A binder for this site on a STAS domain-containing protein from Planctomycetales must cover exposed hydrocarbon side chains while accommodating the hydroxyls, amides and charges scattered among them. Burying a nonpolar group is generally favorable, but burying a polar one without a partner is costly. The structures and binding changes described here are all computed by a model, not measured.

The target sequence: MADYKRFNVDVTEGVTVIRPVDKELSDLVLQDELHEELMRFLVDEKPQKLVINFGTVEYCTTGIINSLLSVKKRVIAADGRFKMCCLTQHVHDAFRALNLEGTVFEVFPTEADAFASFG

The starting design, a helical minibinder: PRRRSARFHEIADFLARPAERAAAAGGSGRALRDFRQSVQLLENLLDYFDDGDADEDVEDRVFERFEPLFRRYFPEHDDEIQRKFDRYRRRRQ

Predicted complex (target, then binder):
């Protein structure tokens, strides 16, 4: 597995979990690096069951939400499934206020809940 | 017990961070980029819903939330915001 600067990767029982490392995803350089590394990960690994655990992220911008939409579109195009979990309060409130939870993104309280949803 | 409107303000900060944008060198370049990224999100969501044959109700609920936030936090782009949401409404109704 290649090393990434902006996130850690773990594979457990066929489920790939990406965990961004940055607390605040508001800097444009960090946003661009995260986007580029996510796209490279998808090309290299082509995960069929992907979870992004957003539990470290306390702030994100519409640029980050664009990156997440790009992730979903690429995973779906490869016949995979994409889920999110562990959204912090402010990020979760933003997803709800924009009506993106349950409409665009599947969001779960925990990794365990996201794993169970694949079953 | 009353609902807390403070969460809406926090979401508005998430979409448009005026104080942080004003503190950035040059200011206007970052503010324009934030607006363009937010417009790009709207365009990407529209494309996503078109590809997925999403329920029109779901699509309308998503877009209804964006317009007030855009007008509040990107007032310098009000004409473009109006044109985009007027165009969206015409296609749906």
């Amino acid at each position: 597995m290649a090393d990434y600067k902006r996130f850690n990767v773990d594979v457990t029982e066929g489920v790939t979990v990406i965990r961004p490392v940055d607390k605040e995803l508001s800097d444009l350089v960090l946003q661009d690096e995260l986007h580029e590394e996510l796209m490279r990960f998808l090309v290299d690994e082509k995960p069929q069951k992907l979870v992004i655990n957003f539990g470290t992220v306390e702030y994100c911008t519409t640029g980050i939400i664009n990156s997440l939409l790009s992730v979903k579109k690429r995973v779906i195009a490869a016949d995979g499934r994409f889920k999110m979990c562990c959204l912090t309060q402010h990020v979760h409130d933003a997803f709800r206020a924009l009506n993106l939870e349950g409409t665009v993104f599947e969001v779960f309280p925990t990794e365990a809940d996201a794993f169970a949803s694949f079953g | 017990p009353r609902r807390r409107s403070a969460r809406f303000h926090e979401i508005a900060d998430f979409l448009a961070r005026p104080a942080e944008r004003a503190a950035a060198a040059g200011g206007s370049g970052r503010a324009l980029r934030d607006f363009r990224q937010s417009v790009q999100l709207l365009e990407n969501l529209l494309d996503y819903f078109d590809d997925g044959d999403a329920d029109e109700d779901v699509e309308d609920r998503v877009f209804e939330r964006f317009e007030p936030l855009f007008r509040r936090y990107f007032p310098e782009h009000d004409d473009e915001i109006q044109r985009k949401f007027d165009r969206y409404r015409r296609r749906r109704q």

Each round makes one or more replacements in the parent, the best binder so far, and compares the variant with it.

The first round changes phenylalanine 14 to tryptophan. In the binder's first helix, Phe14 lies against target Cys60, Thr61, Ile65 and Ala94. Predicted binding is level with the parent's, and the parent stays. The tryptophan leaves those partners for target His90, so the larger ring seems to trade one patch for another without profit.

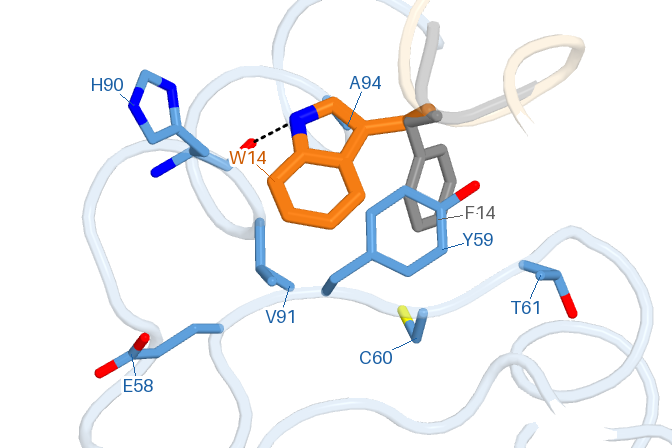
Phenylalanine 14 (gray) to tryptophan (orange), with target residues including Cys60, Thr61, His90 and Ala94 in blue. Dashes in these pictures mark polar contacts in a single prediction; the text follows the consensus of the predictions, so the two can differ.

The next replacement is serine 38 to glutamine, in the second helix, where the serine hydrogen-bonds to target Thr62 through both backbone and side chain. The variant performs worse than the parent in the model and is dropped. It has no reliably predicted position on the target, perhaps because glutamine is too long for so close an approach.

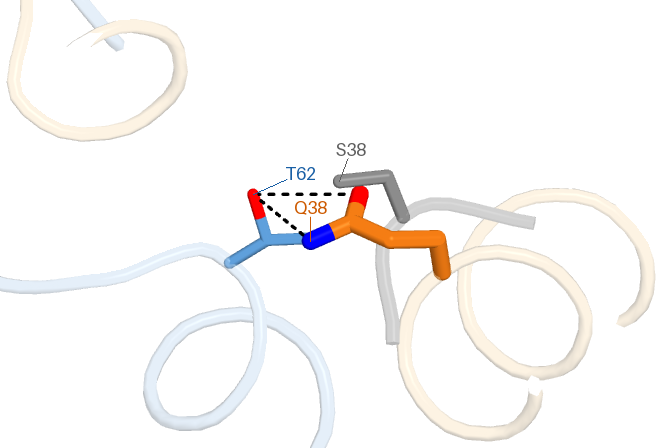
Serine 38 to glutamine, beside target Thr62.

Round 3 changes arginine 61 to glycine and arginine 87 to glycine. The backbone of Arg61, in the third helix, hydrogen-bonds to target Asn99, while Arg87, in the fourth, has no lasting contact. Of the two designs, the variant is the better predicted binder, and it becomes the parent. Neither glycine holds the target, but the binder shifts. Its Phe8 meets target Arg96 and Ala97 and its Arg30 meets Leu28, while its Leu45 and Tyr48 give up some contacts. The new placement may explain the gain, which cannot be assigned to either glycine.

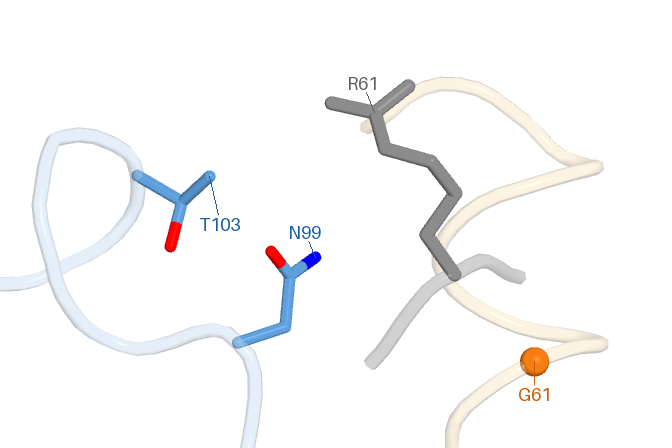
Arginine 61 to glycine, near target Asn99 and Thr103.

Leucine 15 to methionine is then paired with tyrosine 48 to glycine. Leu15 rests on target Ala94, and Tyr48, in the second helix, lies against target Leu69 and Lys72 and hydrogen-bonds to the Leu69 backbone. The pair is predicted to make a much poorer binder and is discarded. The model cannot place the variant with confidence. Losing the tyrosine ring is a plausible cause, though the methionine may contribute.

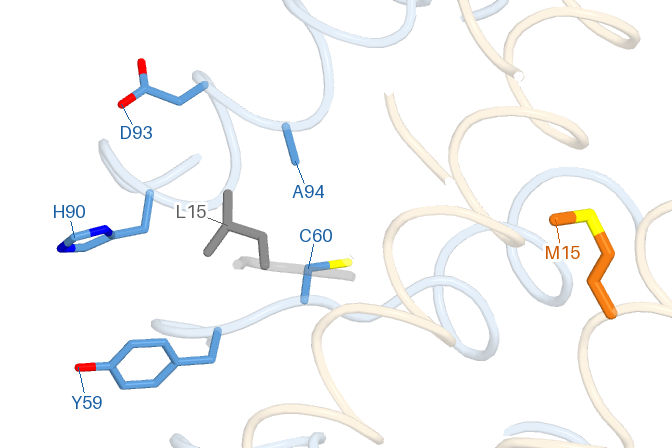
Leucine 15 to methionine, overlaid on the parent's pose near target His90, Asp93 and Ala94.

Round 5 changes aspartate 34 to tyrosine, at a second-helix position that only grazes target Thr62. The binder is now expected to bind more readily, and the tyrosine is kept. It hydrogen-bonds to the backbone of target Ser26 and covers Leu28. The binder shifts again, bringing its Phe14 onto target Thr61, Thr62 and Ile65 and ending the contacts of its Phe8. Tyrosine probably suits this spot because it offers a ring to the leucine and a hydroxyl to the neighboring loop.

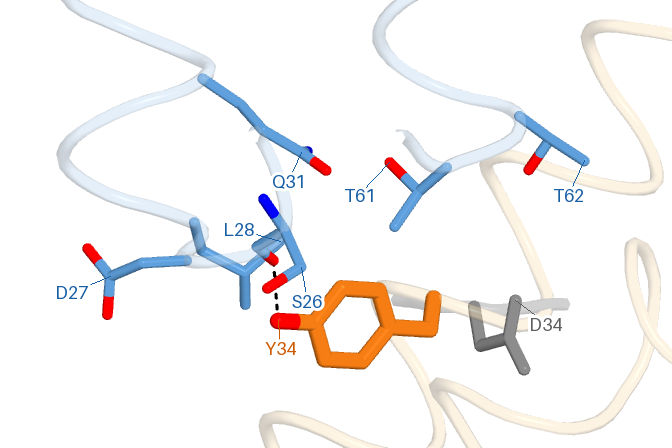
Aspartate 34 to tyrosine, among target Ser26, Leu28 and Thr62.

Tyrosine 88 to phenylalanine removes a hydroxyl from a fourth-helix residue with no persistent target contact. The computed effect is favorable, and the variant becomes the parent. Phe88 also stays clear of the target, so the contacts do not explain the gain.

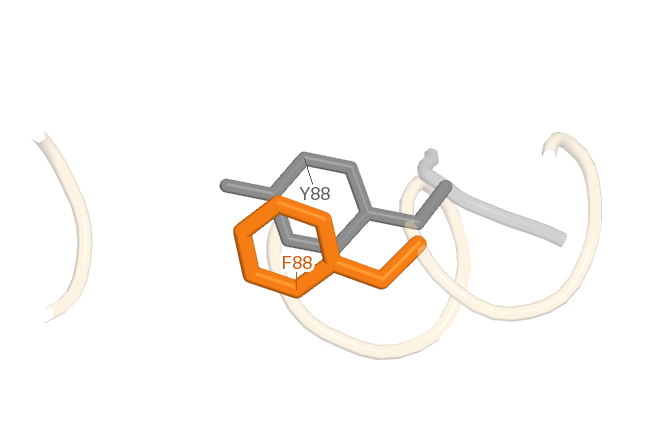
Tyrosine 88 to phenylalanine in superimposed binders, with no target residue near enough to draw.

Round 7 changes leucine 45 to phenylalanine. In the second helix, the leucine lightly brushes target Leu98 and Leu100. Predicted binding falls, and the leucine stays. The ring does settle against both target leucines, but more contact need not mean a better fit, and a rigid aromatic group may be awkward here.

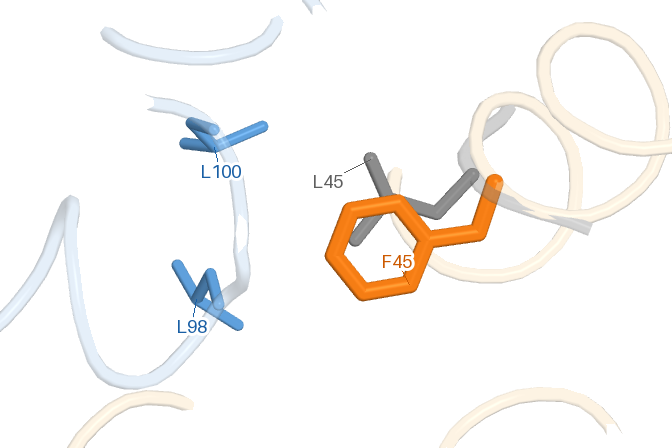
Leucine 45 to phenylalanine, beside target Leu98 and Leu100.

Next come glutamine 40 to asparagine and tyrosine 48 to lysine, both in the second helix. Gln40 lies against target Asn66, while Tyr48 now hydrogen-bonds to target Lys72 and the Thr103 backbone and rests on Val104. The variant does worse than the parent in the model and is set aside. Asn40 scarcely reaches Asn66, Lys48 only skims Thr103, and binder Phe49 loses Val104. Shortening one side chain and putting a positive charge near Lys72 could each be responsible.

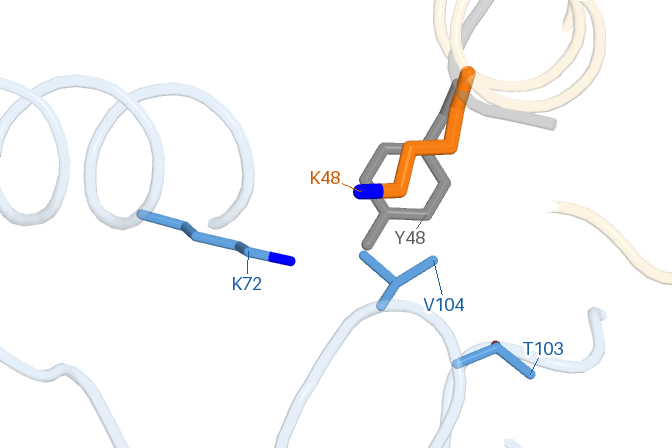
Tyrosine 48 to lysine, with target Lys72, Thr103 and Val104.

Round 9 combines phenylalanine 14 to leucine with alanine 54 to methionine. Phe14 by now spans target Cys60, Thr61, Thr62, Ile65, Ala94 and Leu98, whereas Ala54 sits in a loop without a regular target partner. The model prefers the variant, and both replacements are carried forward. Leu14 retains Thr62, Ala94 and Leu98, and Met54 gains no partner. A compact aliphatic side chain may fit this patch more comfortably, although the methionine's share is unknown.

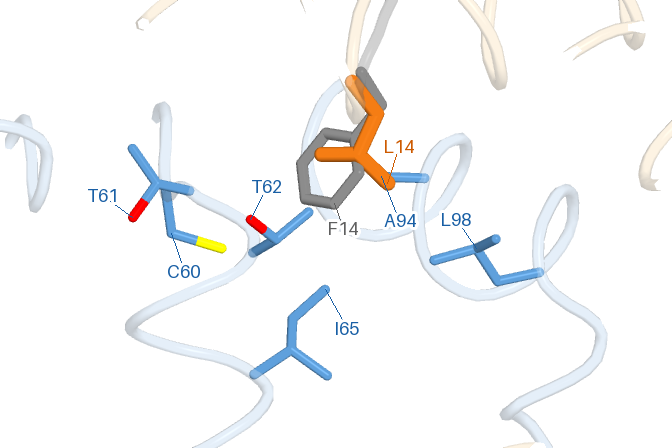
Phenylalanine 14 to leucine, among target Thr62, Ile65, Ala94 and Leu98.

Leucine 15 to aspartate is tried with tyrosine 48 to histidine. Leu15 is now in marginal contact with target Thr62, and Tyr48 still engages target Lys72, Thr103 and Val104. The variant is predicted to be a far poorer binder and is rejected. Asp15 forms hydrogen bonds with Thr62, but His48 keeps only the Val104 contact, and binder Arg7, Leu14 and Pro18 lose interactions. The new bonds, and contacts gained by binder Ile11 and Gln37, apparently fail to repay these losses or the cost of stripping water from a carboxylate.

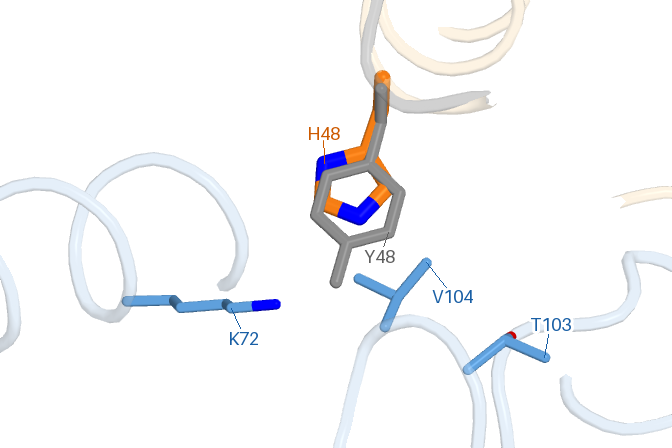
Tyrosine 48 to histidine, with target Lys72, Thr103 and Val104.

Round 11 joins isoleucine 11 to glutamine with leucine 45 to phenylalanine. Ile11, in the first helix, sits on target Ala97, and Leu45 on target Leu100. The binder is expected to bind much less readily, so the parent stands. Gln11 moves to target Asp93 and Phe45 to Leu98, while binder Arg7, Ser38 and Gln40 lose contacts. Phenylalanine alone carried a smaller penalty in an earlier parent, which suggests that making position 11 polar adds to the damage.

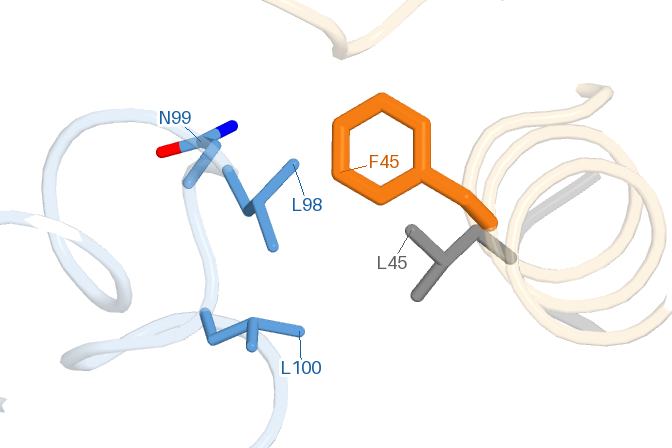
Leucine 45 to phenylalanine, near target Leu98, Asn99 and Leu100.

Leucine 41 to phenylalanine alters a second-helix residue that lies against target Thr62 and Ile65 and hydrogen-bonds through its backbone to Asn66. The computed effect is unfavorable, and the leucine is retained. The ring keeps those contacts and adds target Leu98, and binder Ile11 and Leu14 gain partners. However, binder Arg7 and Ser38 lose hydrogen bonds and Gln40 leaves target Asn66, as though the extra bulk disturbs the surrounding fit.

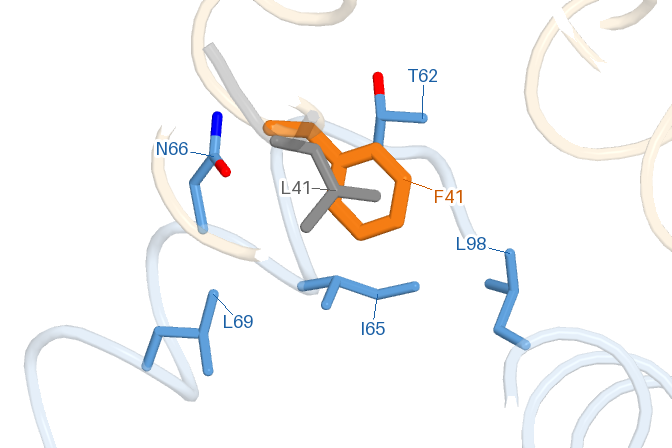
Leucine 41 to phenylalanine, among target Thr62, Ile65, Asn66 and Leu98.

Round 13 changes leucine 15 to glutamate and arginine 33 to methionine. Leu15 grazes target Thr62, while Arg33, in the second helix, rests on target Leu28 and forms a salt bridge with Asp32. Predicted binding drops sharply, and neither replacement is kept. Met33 preserves the Leu28 contact but cannot pair with the aspartate, and Glu15 finds no stable partner. The binder shifts so that its third helix engages and its Arg7 and Ile11 leave target Ala97. The lost salt bridge and the added negative charge are both possible causes.

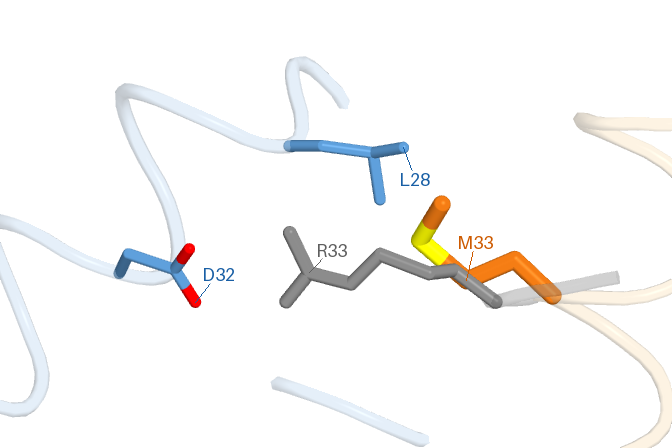
Arginine 33 to methionine, beside target Leu28 and Asp32.

Serine 38 to alanine removes the hydroxyl that bonds to target Thr62. In the model the variant performs worse than the parent, which remains in place. The backbone hydrogen bond survives, but the side-chain bond and packing are gone, as is the bond from binder Arg7 to target Ala97. New contacts by binder Leu14, Arg17 and Arg21 do not compensate, suggesting that small size alone is insufficient here.

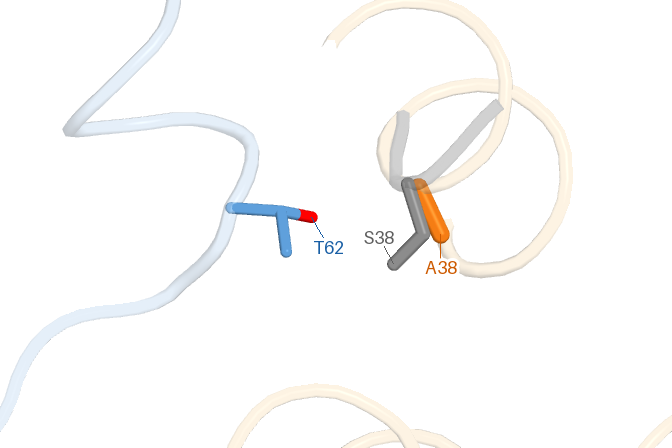
Serine 38 to alanine, beside target Thr62.

Round 15 changes arginine 7 to valine and arginine 33 to glutamine. Arg7, in the first helix, lies on target Ala97 and hydrogen-bonds to its backbone, and Arg33 contacts target Leu28 and Asp32. The parent is the better predicted binder and is retained. Val7 still touches Ala97 and Gln33 still touches Leu28, but the hydrogen bond and salt bridge disappear, and binder Ile11 leaves Ala97. One or both arginines probably contribute more than packing alone.

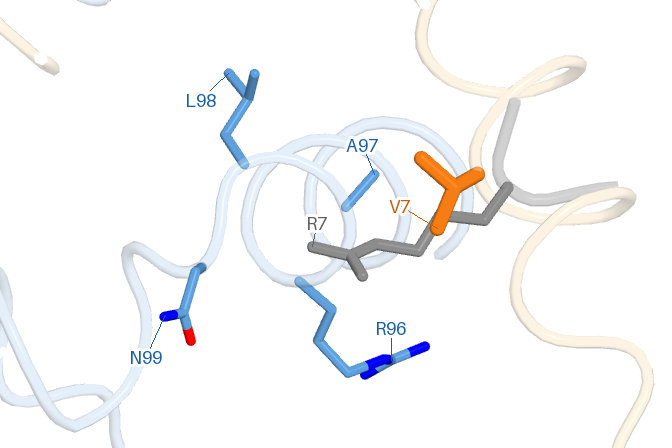
Arginine 7 to valine, near target Arg96, Ala97 and Leu98.

Asparagine 44 to aspartate introduces a charge in the second helix, where the amide hydrogen-bonds to target Asn66 and lies against Leu69. The replacement is predicted to make a better binder and enters the parent. Asp44 keeps the Leu69 contact but loses the hydrogen bond, so the contacts do not account for the gain. Longer-range attraction to target Lys72 is conceivable, though no salt bridge appears.

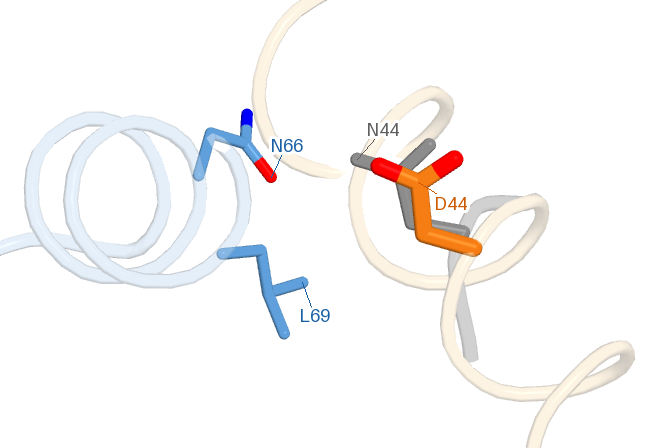
Asparagine 44 to aspartate, with target Asn66 and Leu69.

Round 17 changes valine 62 to isoleucine, at a third-helix position that in this parent has no sustained target contact. The binder is expected to bind far less readily, and the valine stays. Ile62 also lacks a target partner, yet binder Arg7 and Gln40 lose contacts while Glu10, Asp13 and Arg21 gain them. The added carbon may alter how the binder's helices pack, but the contacts give no direct explanation.

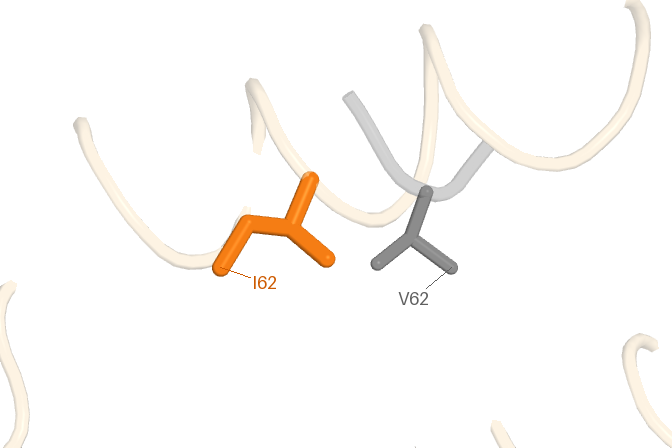
Valine 62 to isoleucine in superimposed binders, with no target residue near enough to draw.

Serine 38 to leucine puts a branched hydrocarbon in place of the side chain that nestles against target Thr62 and hydrogen-bonds to it. The computed effect is strongly unfavorable, and the serine is kept. As with glutamine, no dependable complex emerges. Together with the alanine result, this suggests that the position needs both small size and a hydroxyl.

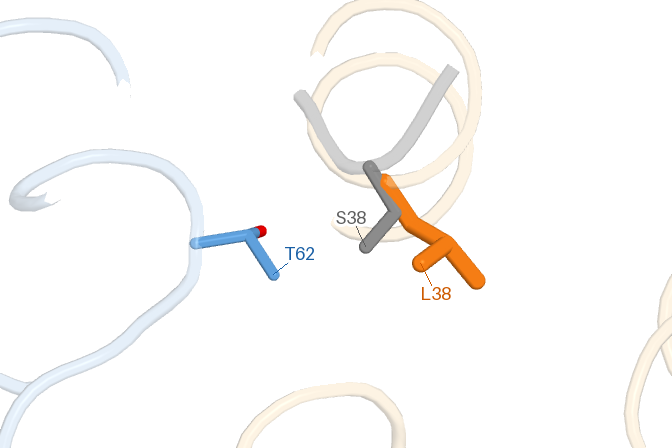
Serine 38 to leucine, beside target Thr62.

The best design is the parent established in round 16: PRRRSARFHEIADLLARPAERAAAAGGSGRALRYFRQSVQLLEDLLDYFDDGDMDEDVEDGVFERFEPLFRRYFPEHDDEIQRKFDGFRRRRQ

It carries Leu14, Tyr34, Asp44, Met54, Gly61, Gly87 and Phe88. Its interface is modelled with confidence, and it is predicted to bind far better than the starting design.

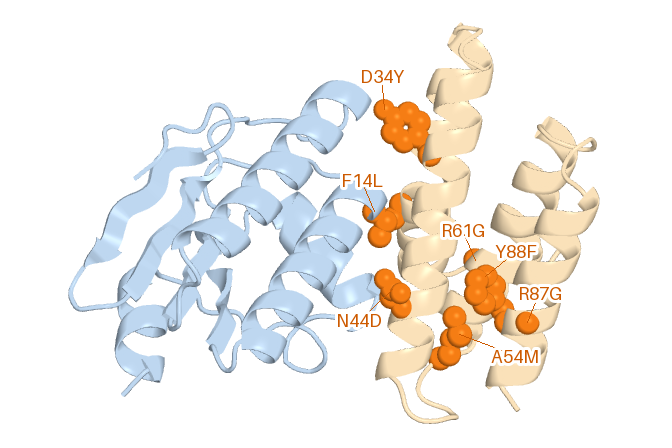
The final complex, with the target in pale blue, the binder in pale orange and the side chains that differ from the start as orange spheres.

For this target, the predictions favor an interface carried by the binder's first and second helices. At its center are aliphatic side chains, Ile11, Leu14, Leu41 and Leu45, covering target Thr62, Ile65, Ala94, Ala97, Leu98 and Leu100. Among them, binder Ser38 supplies a small hydrogen-bonding partner for target Thr62, and binder Asp44 is preferred to asparagine beside target Leu69.

Toward the edges, the predictions favor side chains that combine a nonpolar surface with a polar tip. Binder Tyr34 serves target Leu28 and the Ser26 backbone, Arg33 serves Leu28 and Asp32, Arg7 serves Ala97, and Tyr48 lies against Lys72 and Val104. The evidence for Tyr34 is the most direct, since the other three are tested only in paired replacements.

The predictions argue against phenylalanine at binder positions 41 and 45, against enlarging Ser38 or removing its hydroxyl, and, less certainly, against glutamine at 11 or an acidic residue at 15. They also favor Val62 over isoleucine and Phe88 over tyrosine, so even binder residues that lie off the target deserve care.